# Fitting a nanobody to a mixed polar and nonpolar helical surface

A surface that mixes hydrophobic side chains with charged ones poses a chemical problem. Covering its nonpolar atoms is favorable, but any charge buried along with them loses water and needs a new partner. The mostly helical site considered here was such a surface. It belonged to a Mycobacterium protein containing a transcriptional regulator Rv0078-like C-terminal domain.

Target sequence: MGRMAPDRHALGLGLLVGALERGMAAGVIQRVPLPPLSHLLLAALTESALQIADATDKDRTRVEVERAFMALLEGLRV

Starting nanobody (VHH): QVQLVETGGGLVQPGGSLRLSCTASGYPLLIEIDNWVRQAPGKGLEWLSGISSTGSIIYYVDSVKGRFTISRDNAKNTLYLQMNSLQPDDTAVYFCARGLFPKKPDLFDYWGQGTQVTVSS

Computed backbone of the complex, before any changes:
């Protein structure tokens, strides 16, 4: 049994869930199971923050991570 | 909770310029987009422009390309809209707004109070 994260583990989880739900309802993004999608995206955001924190060139890393994340979100579009 | 506050609106003559500012109380998440939206008298919301949190990705509606420039200064947590060659049909209340998806005002989570721009002789 793994460690269970609370529903609002990070400040951004509620924001992310709401935005994804509205995007699905509006037909902007694909309808997929919302809880696992939200947790996967939150994990990716957390990893992104760690990469930036550990980077020698934080500004460049921030831009690169931003572009990678935007590409992931684009993959969700209908 | 994020608060957004617009400033810089006013009365300007046709052909003139204004720069709007939007100061935020909180830094955007990496995947959030900051946007400018306007509402002309008796009209619906019109999305104008969006910018990513780093400033590296920028969007415009076609009708304002070449006249309006969005930018941000992350040290000041401030978003800008430089508006040039203003005409009377640019008269509107201008809002800044923040959300995960650009171009869709119905999906924006945080809104400023708006600032009035009036273009008139």
């Amino acid at each position: 049994m793994g460690r269970m994260a609370p529903d609002r583990h990070a400040l951004g989880l509620g924001l992310l869930v709401g935005a994804l739900e509205r995007g699905m309802a509006a037909g902007v993004i694909q309808r997929v199971p919302l809880p696992p999608l939200s947790h996967l995206l939150l994990a990716a955001l957390t990893e992104s923050a760690l990469q930036i924190a550990d980077a020698t060139d934080k500004d460049r890393t921030r831009v690169e991570v931003e572009r990678a994340f935007m590409a992931l979100l684009e993959g969700l579009r209908v | 909770q994020v608060q957004l506050v617009e400033t810089g609106g006013g009365l300007v003559q046709p052909g003139g310029s204004l720069r709007l500012s939007c100061t935020a109380s909180g830094y955007p998440l990496l995947i959030e987009i900051d946007n400018w939206v306007r509402q002309a008298p008796g009209k619906g919301l019109e999305w104008l422009s969006g910018i990513s949190s780093t400033g590296s990705i920028i969007y415009y509606v076609d009708s304002v390309k070449g006249r309006f420039t969005i930018s941000r200064d992350n040290a000041k947590n401030t978003l800008y809209l430089q508006m040039n060659s203003l005409q009377p049909d640019d008269t509107a209340v201008y809002f800044c707004a923040r959300g995960l998806f650009p171009k869709k005002p119905d999906l924006f989570d945080y809104w400023g109070q708006g600032t009035q721009v009036t273009v008139s002789s």

All structures and outcomes here were computed by a prediction model, not measured in an assay. Residues are numbered sequentially along each chain, not by an antibody scheme.

At the start, the binder's CDR1 loop laid L30, I31 and I33 against a patch that included target V65, F69 and M70. In CDR2, S52, S53, T54 and S56 hydrogen-bonded to target E66. CDR3 added nonpolar contacts and a salt bridge from D109 to target R22. Each step made changes to the binder, starting from the running best, and they were carried forward only where stated.

## 1. S52K+Y110K

S52K+Y110K ranked far worse than the start. Binder S52 had hydrogen-bonded to target E66, while Y110 had only grazed target L15. Lysine might seem a natural partner for glutamate, but the variant could not be placed reliably, so neither lysine's contacts could be read.

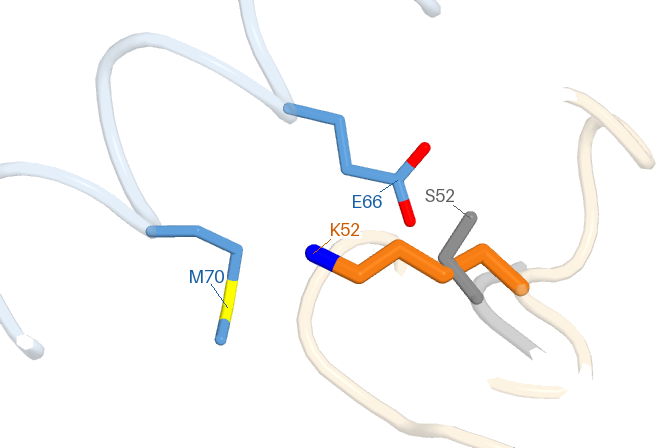
S52K with target E66 and M70, showing the old side chain in gray, the new one in orange and target residues in blue. Only one of the repeated predictions is pictured each time, with dashes for its possible hydrogen bonds; some don't hold up in repeat predictions, and the text doesn't count them.

## 2. I31V+D109E

I31V+D109E left the ranking about the same. Valine, a carbon smaller than isoleucine, kept target F69 and L73 but lost L45. The longer glutamate preserved the salt bridge to target R22, and binder L29 picked up target G12.

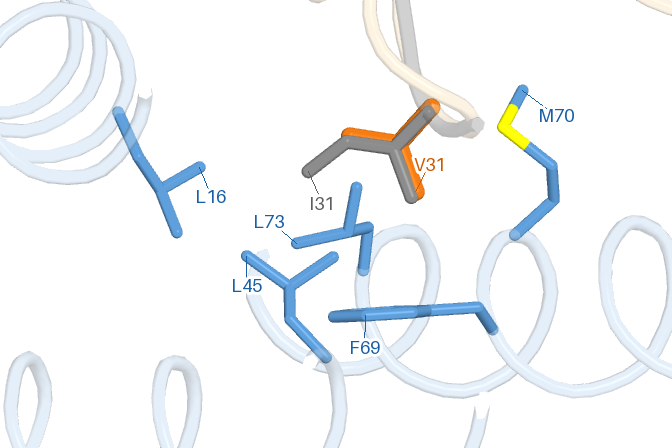
I31V with target L16, L45, F69, M70 and L73.

## 3. F101I

The predicted effect of F101I was roughly neutral. Isoleucine retained the contact with target I29 and added A19, suggesting that a nonpolar side chain could serve here without an aromatic ring.

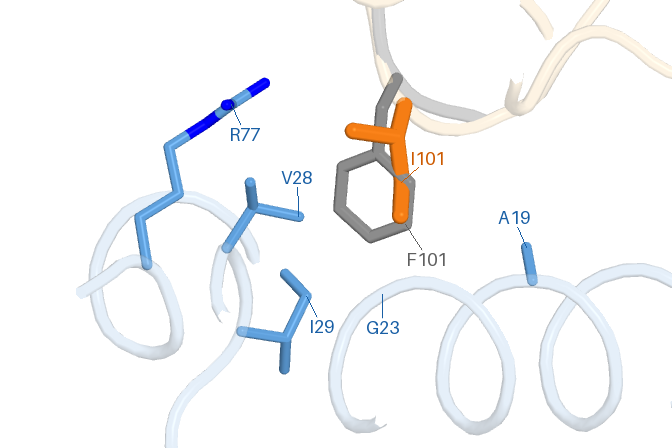
F101I with target A19, G23, V28, I29 and R77.

## 4. K103R+K104H

K103R+K104H ranked far better and became the running best. Binder H104 rested against target V28, which lysine had only brushed, while position 103 lacked a stable contact both before and after. A compact ring may have suited valine better than a flexible, charged chain, but the contacts explained little of so large a gain, and neither change was tested alone.

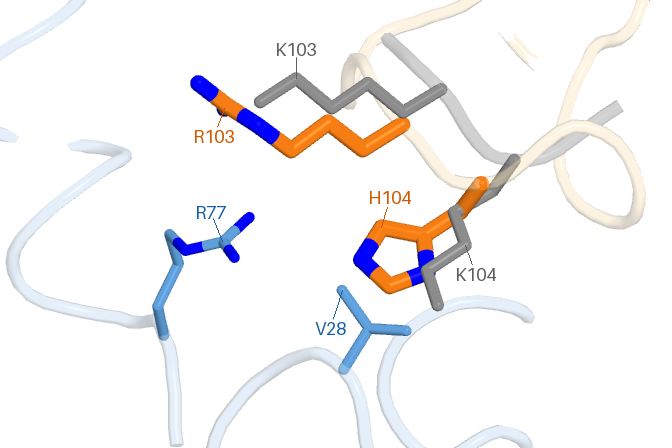
K103R+K104H with target V28 and R77.

## 5. H104F+D109E

H104F+D109E was predicted to weaken binding. Phenylalanine kept target V28 and reached R77, while glutamate held its bridge to target R22 and added L15. Binder L100 and F101 also gained packing, so the contacts did not account for the decline.

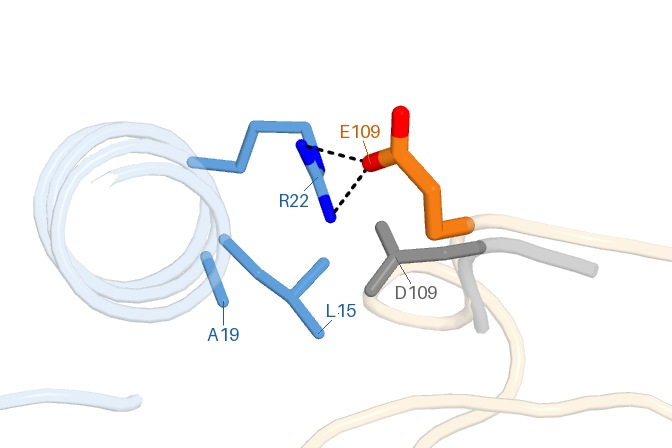
D109E with target L15, A19 and R22.

## 6. S52R+S56I

With S52R+S56I, the design ranked far lower. Both serines had hydrogen-bonded to target E66. Arginine lay against target E66 and M70 without forming a salt bridge, and isoleucine scarcely reached target V63 and R67. Depriving a covered carboxylate of hydroxyl partners was the likely cost.

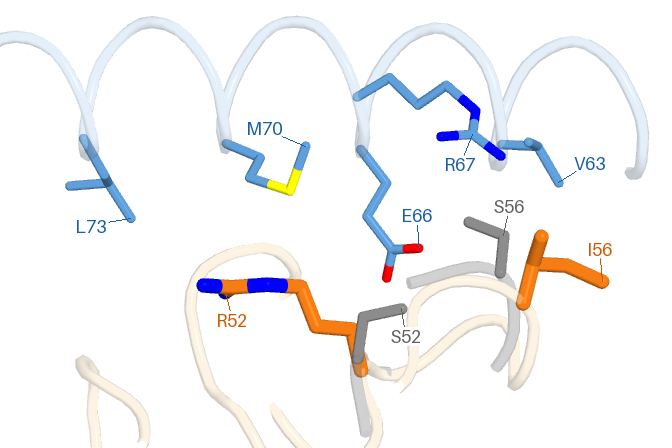
S52R+S56I with target V63, E66, R67, M70 and L73.

## 7. S53T+L107F

S53T+L107F had a strongly negative predicted effect. Threonine kept the backbone hydrogen bond to target E66 but lost the side-chain one, perhaps because its extra methyl group turned the hydroxyl away. Phenylalanine retained target R22, G23 and V28 and added A26. The lost bond was a plausible cause, although the larger ring could not be excluded.

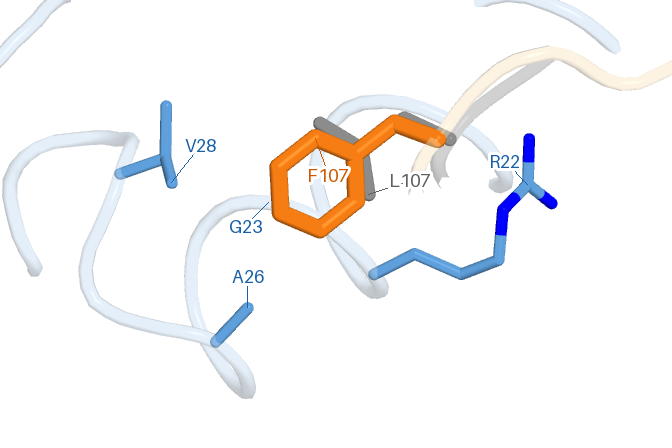
L107F with target R22, G23, A26 and V28.

## 8. T54N+L100Y

The T54N+L100Y variant was expected to be a much weaker binder. Asparagine still hydrogen-bonded to target E66, but lost threonine's backbone bond and its packing against target R62, V63 and E66. Tyrosine exchanged target A19 for L15, L16 and a hydrogen bond to the G12 backbone. The losses in CDR2 may have outweighed anything tyrosine offered.

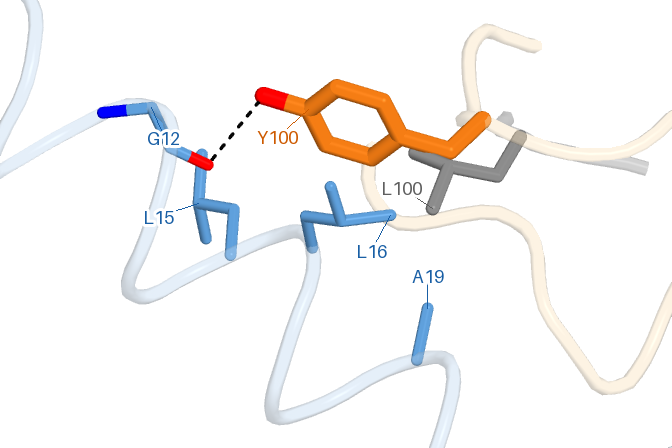
L100Y with target G12, L15, L16 and A19.

## 9. E32V+I33W

E32V+I33W ranked worse. Position 32 remained at the fringe of the interface, and tryptophan met target M70 just as isoleucine had. Neighboring contacts rearranged: binder L30 traded target E66 for S48 and A49, and binder I57 lost target R67. The added bulk may have disturbed the fit.

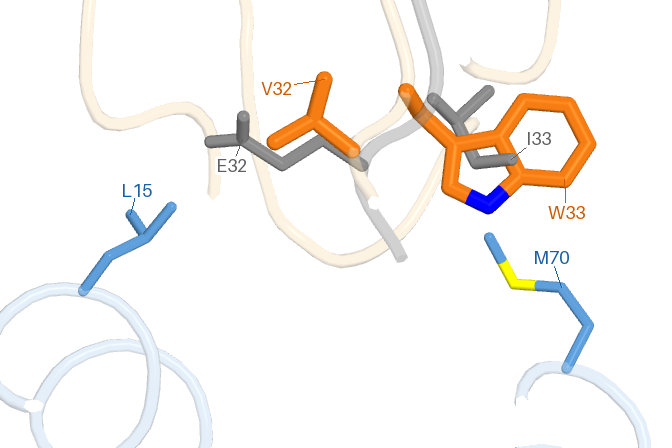
E32V+I33W with target L15 and M70.

## 10. P28I+F108L

P28I+F108L ranked higher, and both changes were carried forward. Neither position touched the target consistently, before or after. However, binder F101 gained target G23 and V28, and binder L107 gained target A26, suggesting an indirect effect through loop shape.

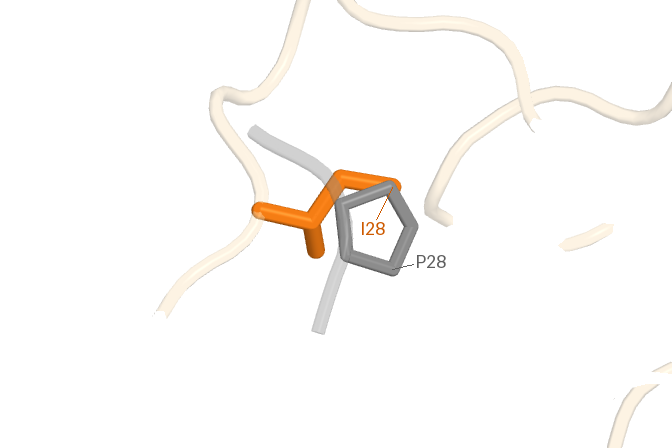
P28I, with no target residue close enough to be drawn.

## 11. T54S+S56G

The predicted effect of T54S+S56G was negative. Serine preserved threonine's hydrogen bonds but, lacking the methyl group, packed only against target R62. Glycine kept the backbone bond to target R67 while giving up V63 and the bond to E66. A new hydrogen bond from binder H104 to target R77 apparently did not compensate.

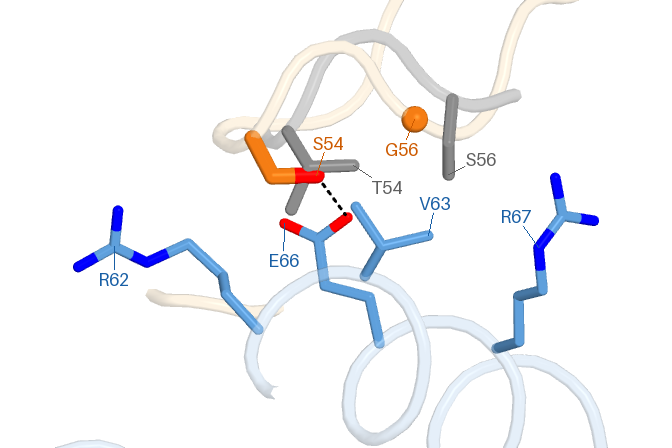
T54S+S56G with target R62, V63, E66 and R67.

## 12. I31L+S56N

I31L+S56N was predicted to weaken binding greatly. Leucine covered target L45, F69 and L73, as isoleucine had. Asparagine kept target V63 and R67 but made no hydrogen bond to E66, and binder I33 lost target M70. The missing bond was a likely contributor, since an amide reaches differently from a short hydroxyl.

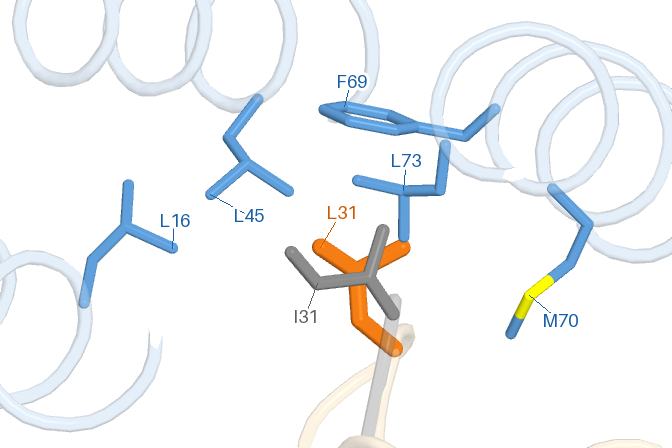
I31L with target L16, L45, F69, M70 and L73.

## 13. T54K

On its own, T54K ranked far worse. Threonine had fitted against target R62, V63 and E66 and hydrogen-bonded to the last, whereas lysine yielded no dependable model of the complex. Its length, its lack of a hydroxyl and its charge near target R62 could each have mattered.

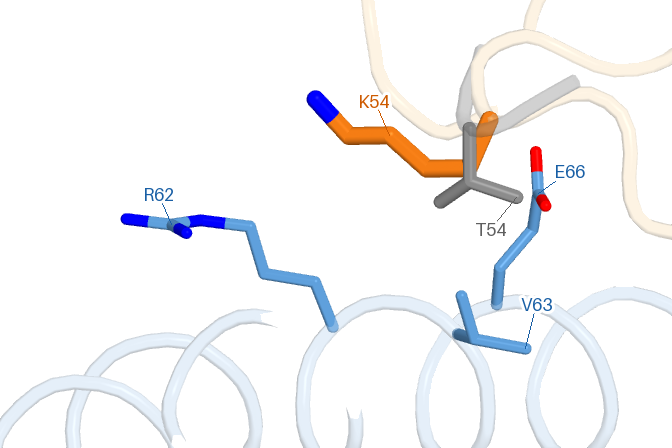
T54K with target R62, V63 and E66.

## 14. S56R+I57W

S56R+I57W ranked far lower. Arginine forfeited serine's hydrogen bond to target E66 and brought a positive charge close to target R67. Tryptophan retained target R67 and M70 and added E66, so the lost bond and charge repulsion were the more evident explanations.

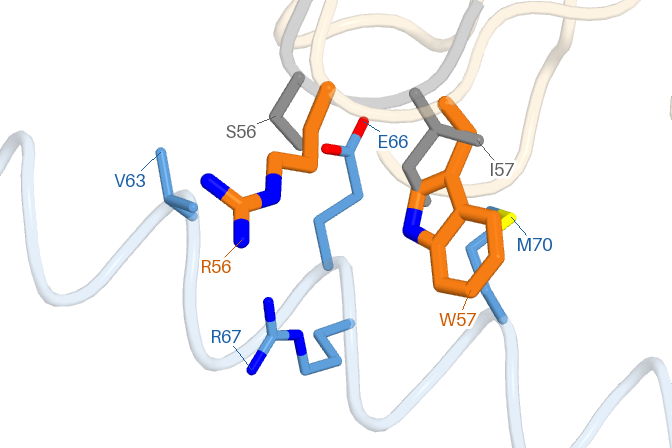
S56R+I57W with target V63, E66, R67 and M70.

## 15. L30K+F101Q

L30K+F101Q was expected to make a much weaker binder. Leucine had lain against target V65 and E66, and phenylalanine against target G23, V28 and I29. Polar replacements probably suited these largely nonpolar contacts poorly, but the variant's placement was too uncertain to interpret.

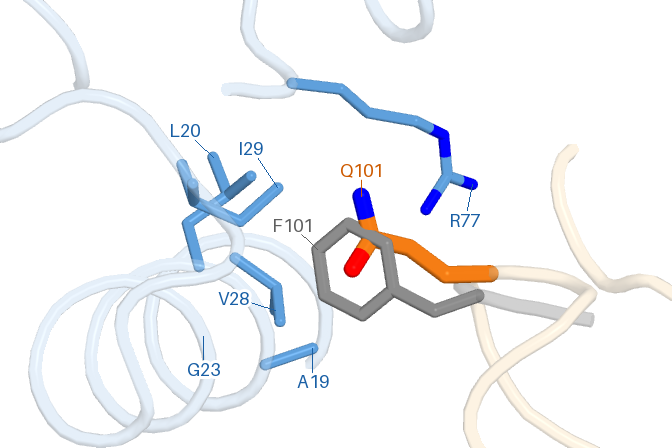
F101Q with target A19, L20, G23, V28, I29 and R77.

## 16. Y27W+H104W

For Y27W+H104W, the predicted effect was strongly negative. Binder position 27 lost its glancing contacts with target R3, A5 and D7, while W104 kept target V28 and added R77. Elsewhere, binder L30 lost target V65, binder I31 lost target L73, and F101 changed partners. The large rings may have unsettled packing beyond their own positions.

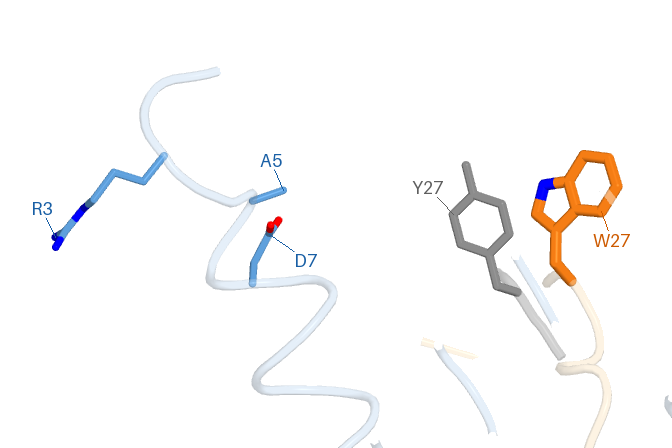
Y27W with target R3, A5 and D7.

## 17. L100W

L100W was predicted to strengthen binding and joined the running best. Leucine had rested on target A19, whereas tryptophan spanned target G12, L15, L16, L45 and F69 and hydrogen-bonded to the G12 backbone. Indole offers a broad nonpolar face and an NH donor, which plausibly suited a hydrophobic patch where glycine left the backbone accessible. The binder also shifted, moving its L30 from target V65 and E66 to S48 and A49, and its I31 away from target L45.

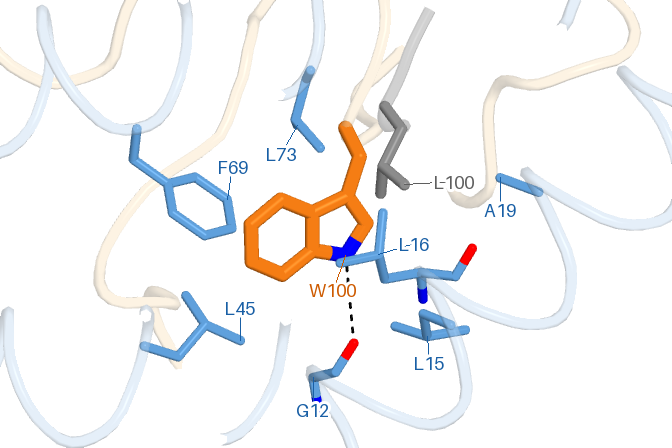
L100W with target G12, L15, L16, A19, L45, F69 and L73.

## 18. S53A+R103L

S53A+R103L ranked far worse. By now, binder R103 formed a salt bridge with target E74, despite lying against the like-charged R77. Leucine lost that bridge and only skimmed target R77, while alanine retained serine's backbone bond to target E66. The missing bridge was a reasonable explanation, but CDR1 contacts also rearranged, and the changes were not separated.

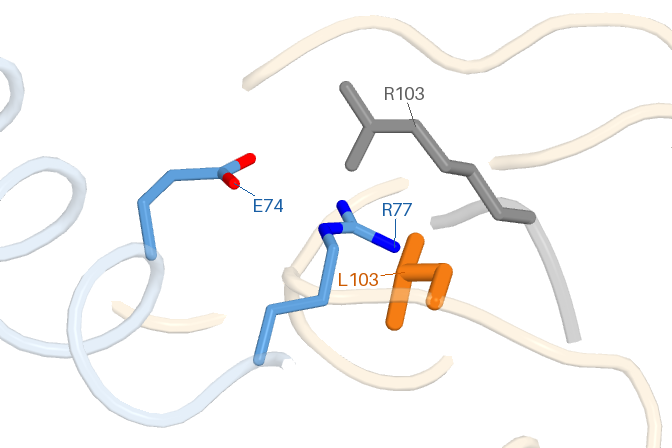
R103L with target E74 and R77.

## 19. I31F+H104Y

I31F+H104Y made no clear difference to the ranking, and the running best stood. Phenylalanine kept target E66 and F69, trading M70 for L45, S48 and V65. Tyrosine kept target V28 and added a hydrogen bond to R77. Wider contact did not translate into a predicted gain.

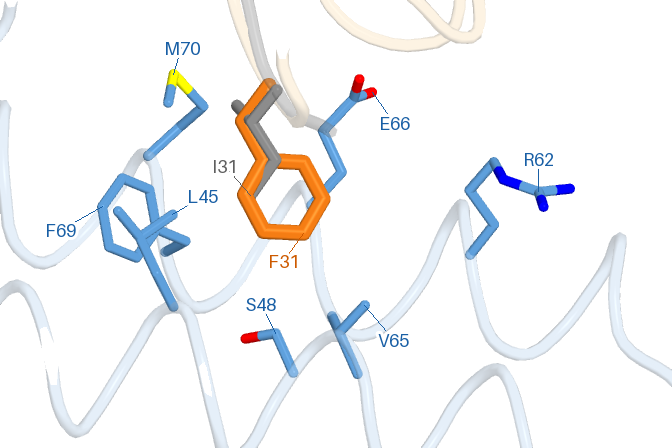
I31F with target L45, S48, R62, V65, E66, F69 and M70.

## What the target wants from a binder

The best design overall carried P28I+L100W+K103R+K104H+F108L. It ranked far better than the start, and its interface was predicted with confidence.

Final sequence: QVQLVETGGGLVQPGGSLRLSCTASGYILLIEIDNWVRQAPGKGLEWLSGISSTGSIIYYVDSVKGRFTISRDNAKNTLYLQMNSLQPDDTAVYFCARGWFPRHPDLLDYWGQGTQVTVSS

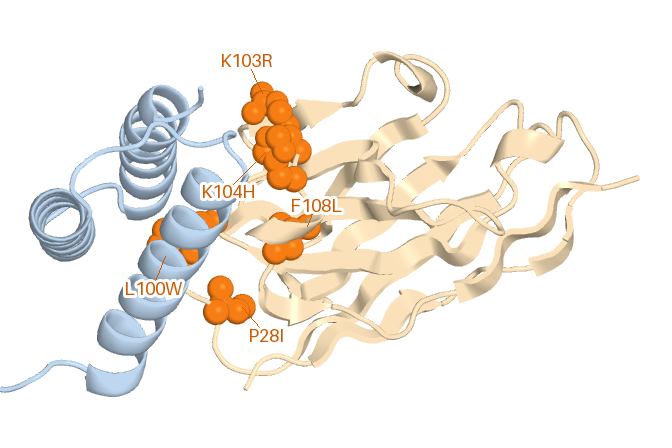
The final complex, with the target in pale blue, the binder in pale orange and side chains that differ from the start as orange spheres.

Around target E66, the predictions favored small hydroxyl side chains: serine at binder positions 52, 53 and 56, and threonine at 54. Every step that altered this cluster ranked lower, although only T54K was tested alone.

On the nonpolar surface, they favored tryptophan at binder position 100, the only gain traced to a single change. Binder L30, I31, I33, I57, F101 and L107 supplied the surrounding hydrophobic packing, and positions 31 and 101 tolerated some other nonpolar shapes.

Toward the edges, the favored design matched binder R103 with target E74, binder H104 with target V28, and an acid at binder position 109 with target R22. Binder R103 and H104 earned their place only as a pair, as did I28 and L108, which apparently acted indirectly.

The predictions argued against long, positive or amide side chains in the hydroxyl cluster, against polar replacements at binder positions 30 and 101 together, and against adding bulk merely to gain contacts.